Side-chain requirements of a minibinder to a resolvase-type catalytic domain

The target is a resolvase/invertase-type recombinase catalytic domain-containing protein from Myxococcota, possibly a single domain of it, with the sequence: MDPVWQRLWLRCQQHDWQSLAFIGSSKRDPDGVLEIAHGMARLASELGQELTVFDARNLGLKDMGRMLAQIQSITSRGKRCIVVLKLVTENATTVPMAQNVDAALLGVFIGETSVIAASRTVDEVGRPKFLGSVVLNASLAK

The starting design is an 85-residue minibinder: SEVEKLSEALLKALSKGEAYAAMDFDIEGLAKLIKLLNKYYNKAKKGKFDKEAREEFIEELEELADEMSDEYDDFFDDILDKLEN

This is the structural model for those sequences.
Amino acid sequence: MDPVWQRLWLRCQQHDWQSLAFIGSSKRDPDGVLEIAHGMARLASELGQELTVFDARNLGLKDMGRMLAQIQSITSRGKRCIVVLKLVTENATTVPMAQNVDAALLGVFIGETSVIAASRTVDEVGRPKFLGSVVLNASLAK
Amino acid sequence: SEVEKLSEALLKALSKGEAYAAMDFDIEGLAKLIKLLNKYYNKAKKGKFDKEAREEFIEELEELADEMSDEYDDFFDDILDKLEN
């Protein structure tokens, strides 16, 4: 089986974006989406392409402007970036960050994501932003 | 018991750390998928995923797979295969 980030990378390249948000929809697995984003960045590097990953899951409002400037600097040079965001109810910056990038993917965690959390994320960010989704198997707590 | 074995098999099938990507966004289908998975995941966590529940889950998975785009086929095929093996 191919790793998910390999298939995700190939499919994402068929779309026009320079900044792409990965938005988690569960409180309990904030690292799963970040791991996918890093996998994509490693694959991009192996293919000679630059893909910067911004971990914005705990980004404060005071730092949002600086991160958006960094993103714009990268995209103005024709390079791409991924911005990892957590559930819209868990960080006030998630919605404005997602609205200020080109496109988004919704992260769905089996056993953890609720319909309400996923639907609210899409409603608050804006459905047209979403290119697709990533469905992640949850690790079972013992 | 048979119900405990079936419950453990579902939890295993849904918990192995794989991820599936779909580049066709369908929030209505995703909401149905989330609801379906949560229903049977919770039954399995309680040890109540019996043979009838398994048959219902498979039927609902196949029906939802037909409704959603083929971008989700890898997910549906993998889960159905794990339930049958």

The site centres on the target strand running from Gly132 to Leu136, with which the binder's short strand pairs. To one side lies a target helix bearing Val4, Arg7, Leu8 and Arg11, and to the other a surface that includes Ile110, Thr113, Val115 and Val122. All structures and outcomes here are computed, so each change in binding is a prediction and not a measurement. Every step substitutes binder residues in the running best, initially the starting design, and is compared with it.

The first step changes glycine 17 to proline, and predicted binding is reduced. This loop position only grazes the target, at Asn137 before and Val4 after. The binder's Glu18 loses its backbone hydrogen bond with target Asn137, while Leu14 gains one to the same residue. The rigid proline may reshape the loop unfavourably in this sequence.

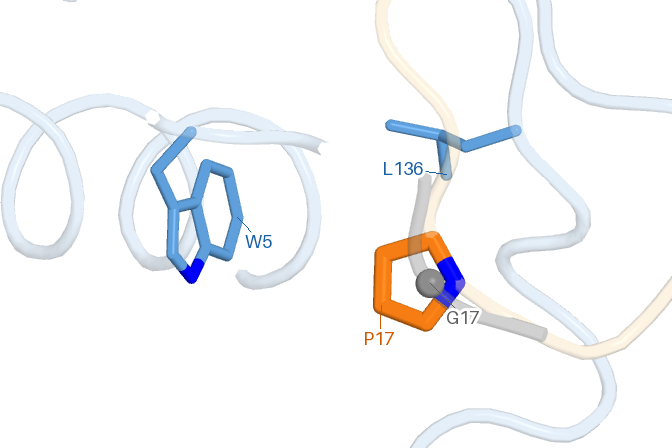
Glycine 17 to proline near target Trp5 and Leu136, with the old side chain in gray, the new one in orange and target residues in blue. Here and below, any dashes link polar atoms that lie close in one sampled model; some don't hold up in repeat predictions, and the text doesn't count them.

Changing asparagine 38 to histidine greatly reduces predicted binding. Asn38, in the binder's second helix, hydrogen-bonds to the backbone of target Thr113. The variant cannot be placed on the target with confidence, so its contacts are unknown, but a bulkier ring plausibly fails to reproduce the geometry of the amide.

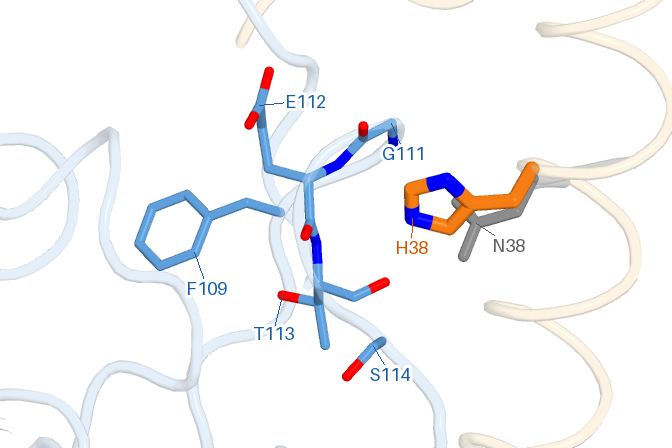
Asparagine 38 to histidine, overlaid on the earlier pose, beside target Gly111, Glu112 and Thr113.

With alanine 19 changed to valine, predicted binding is reduced. Ala19 lies in the binder's strand against target Val4 and Leu136. Valine keeps both and reaches Ile36, but the binder's Glu18 loses its backbone bond with Asn137 and its Ala21 leaves Leu8. The added bulk seems to disturb the seating of the strand.

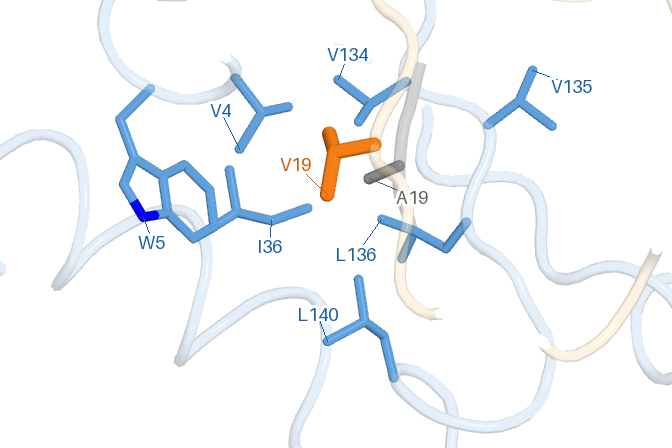
Alanine 19 to valine among target Val4, Ile36 and Leu136.

Predicted binding is also reduced when leucine 14 is changed to alanine. Leu14, in the first helix, rests against target Ile110, whereas alanine merely brushes Asn137 and Ala138. The lost hydrophobic packing, against the target or within the binder, is a likely cause.

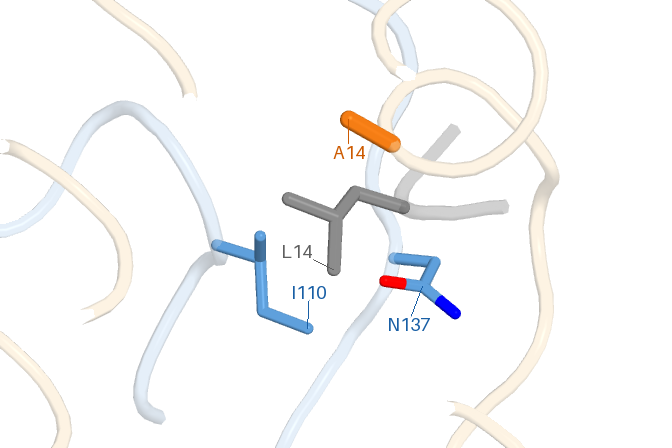
Leucine 14 to alanine, with target Ile110 and Asn137.

The next step combines phenylalanine 25 to leucine, isoleucine 34 to valine and tyrosine 41 to phenylalanine, and predicted binding is reduced. In the loop after the strand, Leu25 retains the contacts with target Leu106, Val122, Phe130 and Gly132 and adds a backbone bond to Arg127. In the second helix, Val34 gives up the close fit of isoleucine against target Val108, Thr113, Ser114 and Val115, and Phe41 loses the tyrosine's contact with Gly111. Looser packing could explain the result, though no single substitution can be blamed.

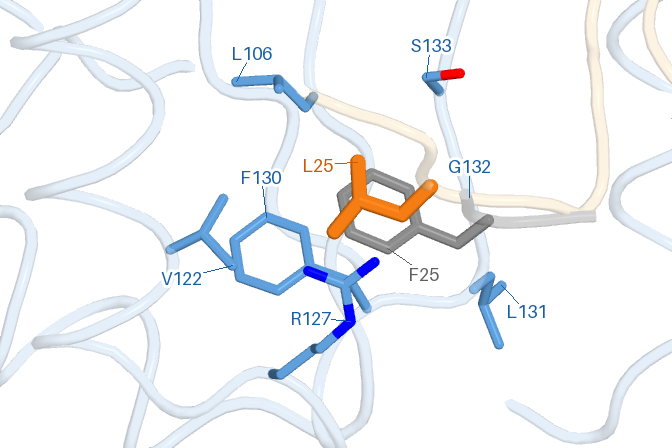
Phenylalanine 25 to leucine, with target Leu106, Val122, Arg127 and Phe130.

Serine 7 to threonine reduces predicted binding. Neither side chain at this first-helix position makes lasting contact with the target, although the binder's Ala19 loses its packing on target Val4. The contacts offer no clear explanation.

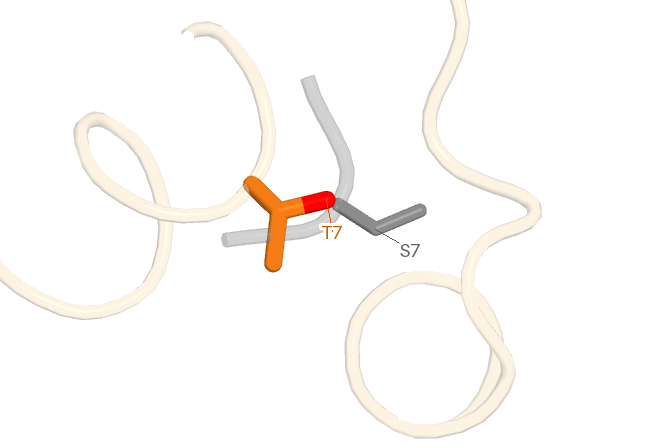
Serine 7 to threonine, with no target residue near enough to be shown.

When lysine 16 is changed to glycine, predicted binding is improved. Lys16, in the loop before the strand, makes a backbone hydrogen bond to target Asn137, which glycine only skims. However, the binder's Leu14 now forms a backbone bond with target Ala138. Removing the long, positive side chain may let the loop settle differently against the target. The Gly16 design becomes the running best.

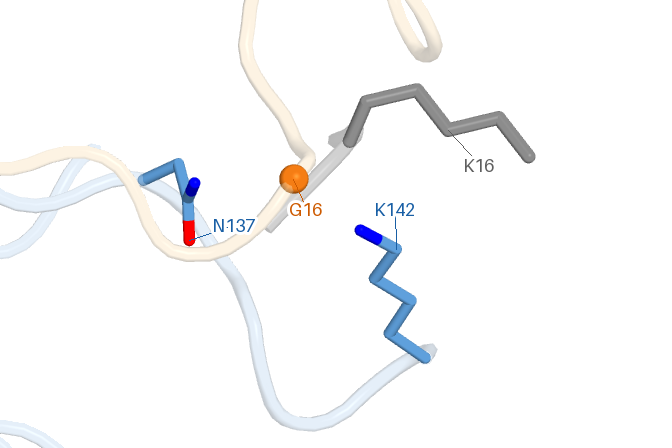
Lysine 16 to glycine near target Asn137 and Lys142.

Together, glycine 16 to arginine, alanine 22 to isoleucine and asparagine 38 to arginine greatly reduce predicted binding. Arg16 restores the backbone bond to target Asn137, but the binder's Leu14 loses its hold on Ala138 and Ile110. In the strand, Ile22 stays paired with target Ser133 and adds packing on Val135. Arg38 makes no stable contact, whereas Asn38 bonds to the backbone of target Gly111 and Thr113. That loss is a plausible cause, given the histidine result, but it is not isolated here.

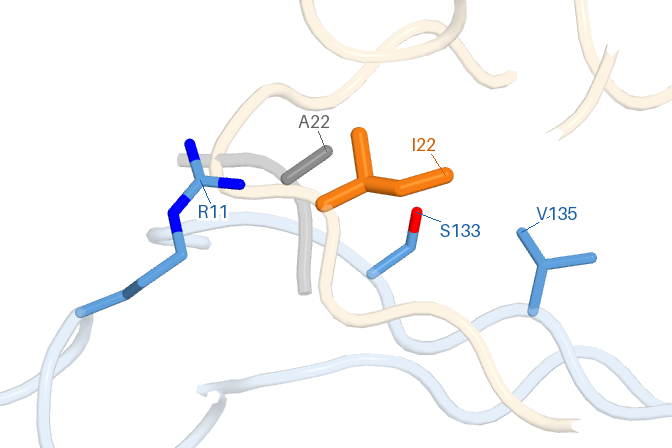
Alanine 22 to isoleucine, with target Arg11, Ser133 and Val135.

For tyrosine 20 to glutamate, predicted binding is reduced. Both residues pair through the backbone with target Val135. The glutamate adds salt bridges to target Arg7 and Arg11, and the binder's Ala21 gains a backbone bond to Arg11. These gains do not account for the outcome. Charged groups must shed water to pair, so an exposed salt bridge may contribute less than it appears to.

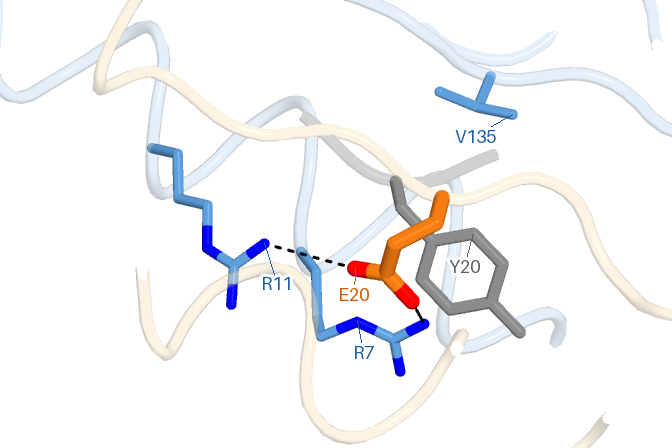
Tyrosine 20 to glutamate, with target Arg7, Arg11 and Val135.

Glycine 16 to aspartate leaves predicted binding essentially unchanged. Like glycine, aspartate only lightly touches target Asn137, and it also brushes Ser139. The position evidently accepts a short acidic side chain, which suggests that glycine's flexibility is not essential. Gly16 stays in the running best.

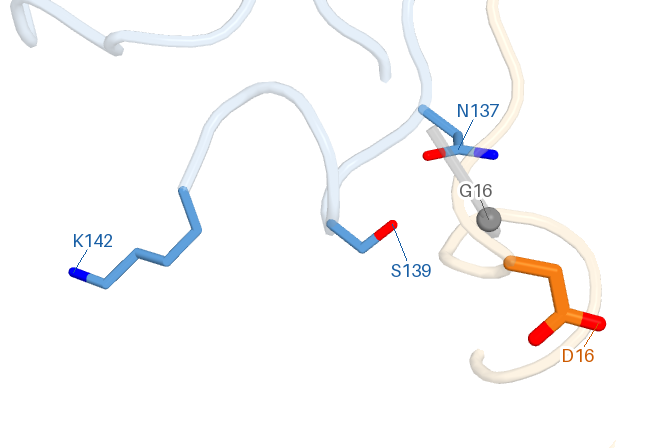
Glycine 16 to aspartate near target Asn137, Ser139 and Lys142.

A step that changes alanine 21 to valine, leucine 30 to histidine and glutamate 71 to leucine sharply reduces predicted binding. In the running best, Ala21 in the strand meets target Leu8, Leu30 in the second helix lies against Ser133, and Glu71 in the fourth helix forms a salt bridge with Arg11. No reliable placement emerges for the variant. Crowding of the strand, a polar ring in a packed position and the loss of a charge pair could each contribute.

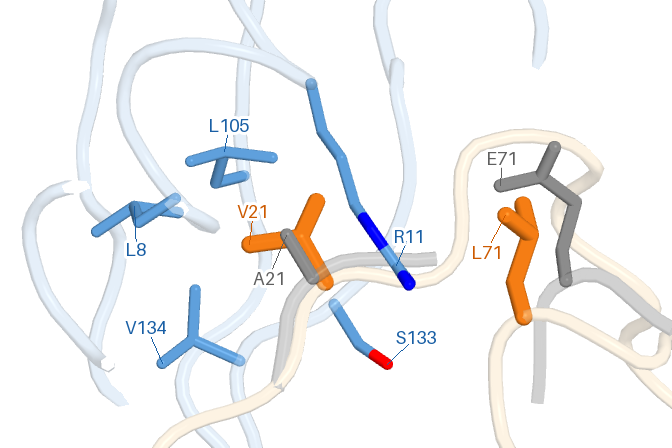
Alanine 21 to valine and glutamate 71 to leucine, with target Leu8, Arg11 and Leu105.

Tyrosine 20 to glutamate recurs, now with isoleucine 27 to methionine and phenylalanine 75 to tyrosine, and predicted binding is improved. Glu20 again bridges to target Arg7 and Arg11. In the second helix, Met27 lies against target Ala118, where isoleucine meets Val122. In the fourth, Tyr75 keeps the ring on target Val135, leaves Ile110 and adds a hydrogen bond to Asn137. The binder's backbone also gains bonds from Gly16 to target Ala138, Ala19 to Arg7 and Ala21 to Arg11, although Leu14 no longer packs on Ile110. Since Glu20 alone is unfavourable, the gain presumably depends on one or both companions, whose effects cannot be separated. All three substitutions enter the running best.

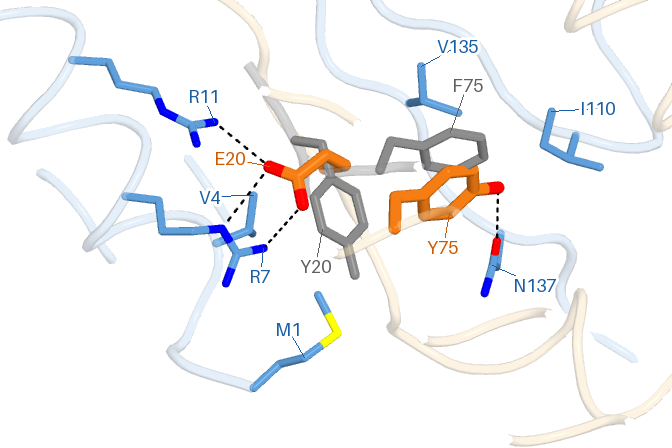
Tyrosine 20 to glutamate and phenylalanine 75 to tyrosine, with target Arg7, Arg11, Val135 and Asn137.

Predicted binding is greatly reduced by changing leucine 14 to glutamate. The binder shifts on the target, and position 14 trades its backbone bond with Ala138 for glancing contact with Ser133 and Val135. The binder's Ser15, Gly16 and Glu18 lose their links to target Leu140, Ala138 and Asn137, respectively. Taken with the alanine result, this suggests that a large hydrophobic side chain here supports the adjoining loop, even without touching Ile110.

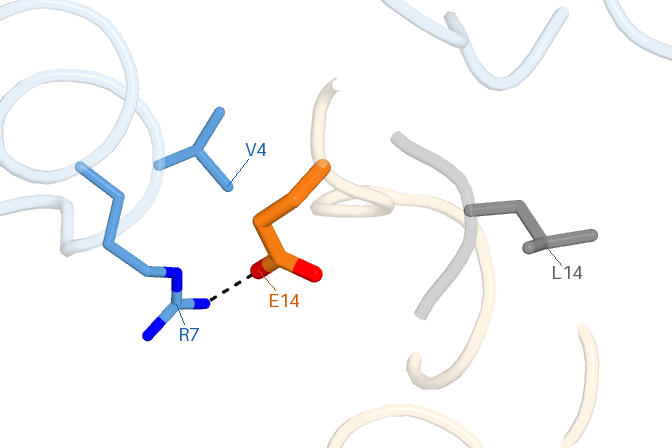
Leucine 14 to glutamate, with the old binder overlaid on the new pose, near target Val4 and Arg7.

Alanine 22 to glycine also reduces predicted binding by a large margin. The backbone partner of this position moves from target Ser133 to Leu131, the binder's Glu71 parts from Arg11, and Gly16 loses its bond with Ala138. Glycine is flexible and a poor strand former, so it probably loosens the pairing.

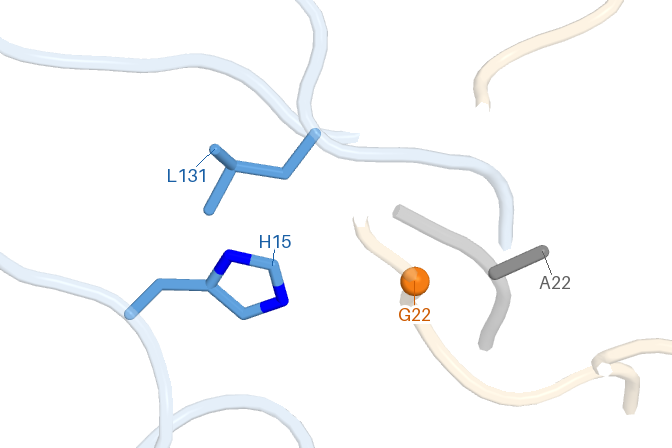
Alanine 22 to glycine, with the old binder overlaid on the new pose, near target His15 and Leu131.

With glutamate 18 to glutamine, alanine 22 to methionine and phenylalanine 25 to alanine made together, predicted binding is much reduced. Gln18 lacks the glutamate's backbone bond with target Asn137. Met22 keeps the pairing with target Ser133 and adds contact with Val135. Ala25 makes a backbone bond to target Arg127 but loses the one with Leu131, along with the ring's packing on Leu106, Val122, Arg127, Phe130 and Gly132. Emptying this largely hydrophobic pocket is probably costly, although the other substitutions may share responsibility.

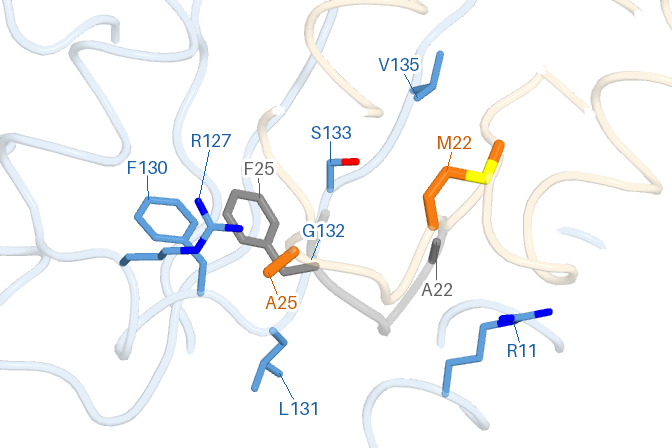
Phenylalanine 25 to alanine and alanine 22 to methionine, with target Arg127, Phe130, Ser133 and Val135.

Changing leucine 37 to glutamate brings a large reduction in predicted binding. This second-helix position touches target Ile110 in both designs, but now sets a charge against a nonpolar side chain, which is likely to be unfavourable. The binder's Leu14 and Gly16 also lose their backbone bonds with target Ala138, and Glu20 its salt bridge with Arg11.

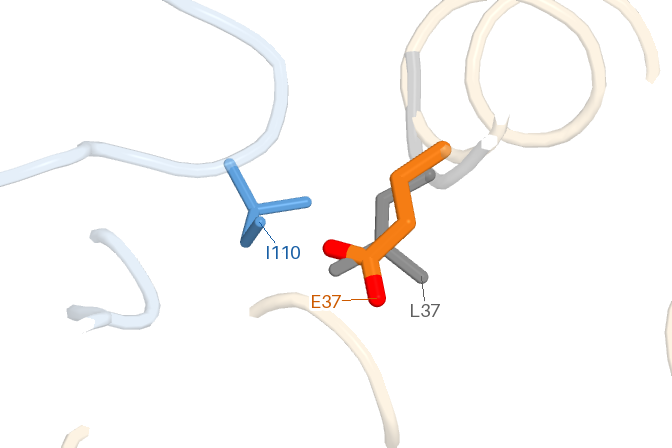
Leucine 37 to glutamate beside target Ile110.

After alanine 19 is changed to lysine, predicted binding is strongly reduced. Lysine still meets target Val4 and Leu136 and extends to Trp5, but the backbone bond to Arg7 disappears. The binder's Leu33 and Asp78 lose contact with target Val135 and Met1, respectively. As with valine, a larger side chain seems to fit poorly, and here it also brings a charge into nonpolar surroundings.

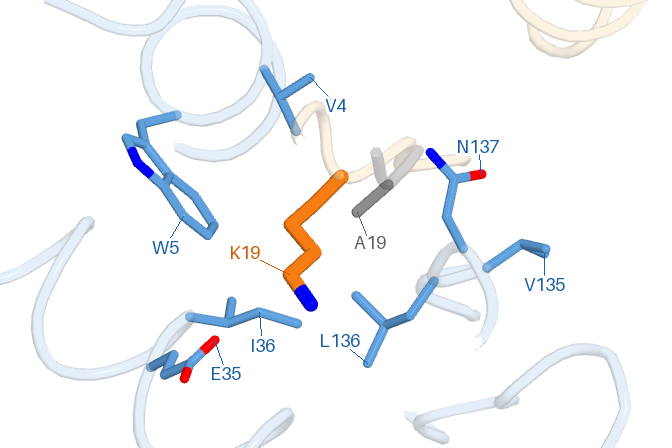
Alanine 19 to lysine among target Val4, Trp5 and Leu136.

Glycine 17 to proline is tried again on the current running best, and predicted binding is improved. Neither residue makes persistent contact with the target, but the binder's Ser15 gains a backbone bond to target Asn137, and Glu18 this time keeps its own. With glycine now at position 16 and other substitutions in place, proline may steady a loop shape that suits the target. Pro17 is carried forward.

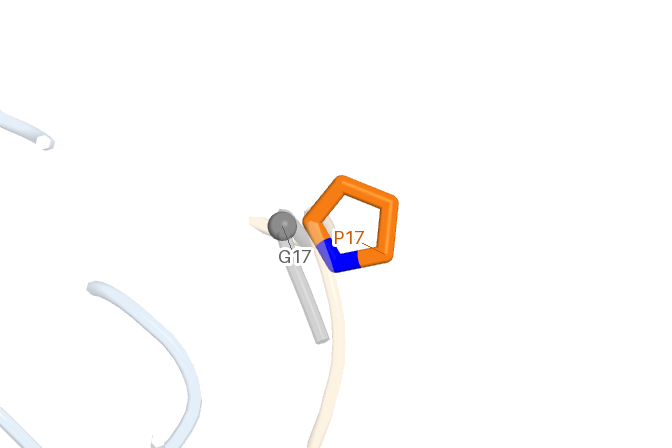
Glycine 17 to proline, with no target residue close enough to appear.

This design is the best overall. It carries Gly16, Pro17, Glu20, Met27 and Tyr75, its interface is modelled with confidence, and its predicted binding is greatly improved over the start. Its sequence is: SEVEKLSEALLKALSGPEAEAAMDFDMEGLAKLIKLLNKYYNKAKKGKFDKEAREEFIEELEELADEMSDEYDDYFDDILDKLEN

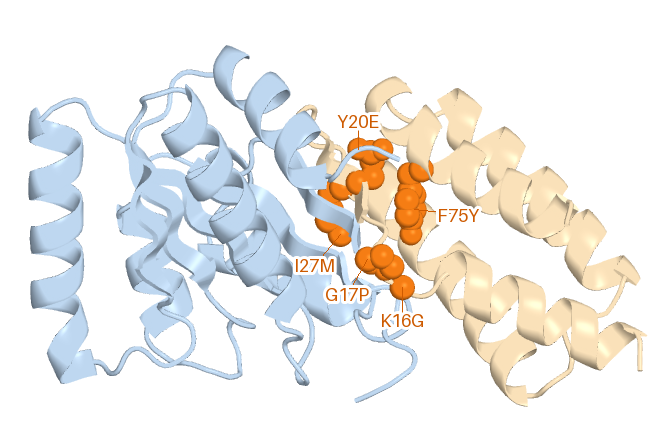
The final complex, with the target in pale blue, the binder in pale orange and the side chains that differ from the start as orange spheres.

Against this target, the predictions favour a binder whose backbone pairs with target Ser133, Val135 and Asn137 and continues along Ala138. Within the binder's strand, alanine is preferred to the larger valine or lysine at position 19, and to glycine at 22. The preceding loop favours glycine or aspartate over lysine at 16, and benefits from proline at 17 only in the later sequence.

Around the strand, the predictions favour leucine at binder positions 14 and 37, where glutamate should be avoided, and asparagine at 38 to bond with the backbone of target Gly111 and Thr113. Phe25 in the pocket by target Leu106 and Phe130, and Ile34 against Val108 and Val115, appear worth keeping as bulky hydrophobic residues, though they are varied only in combinations, as are Ala21, Leu30 and Glu71. Acidic residues at binder positions 20 and 71 complement target Arg7 and Arg11, but Glu20 is favoured only in company with Met27 and Tyr75. Added bulk or charge that costs the backbone pairing is best avoided, even when it creates new side-chain contacts.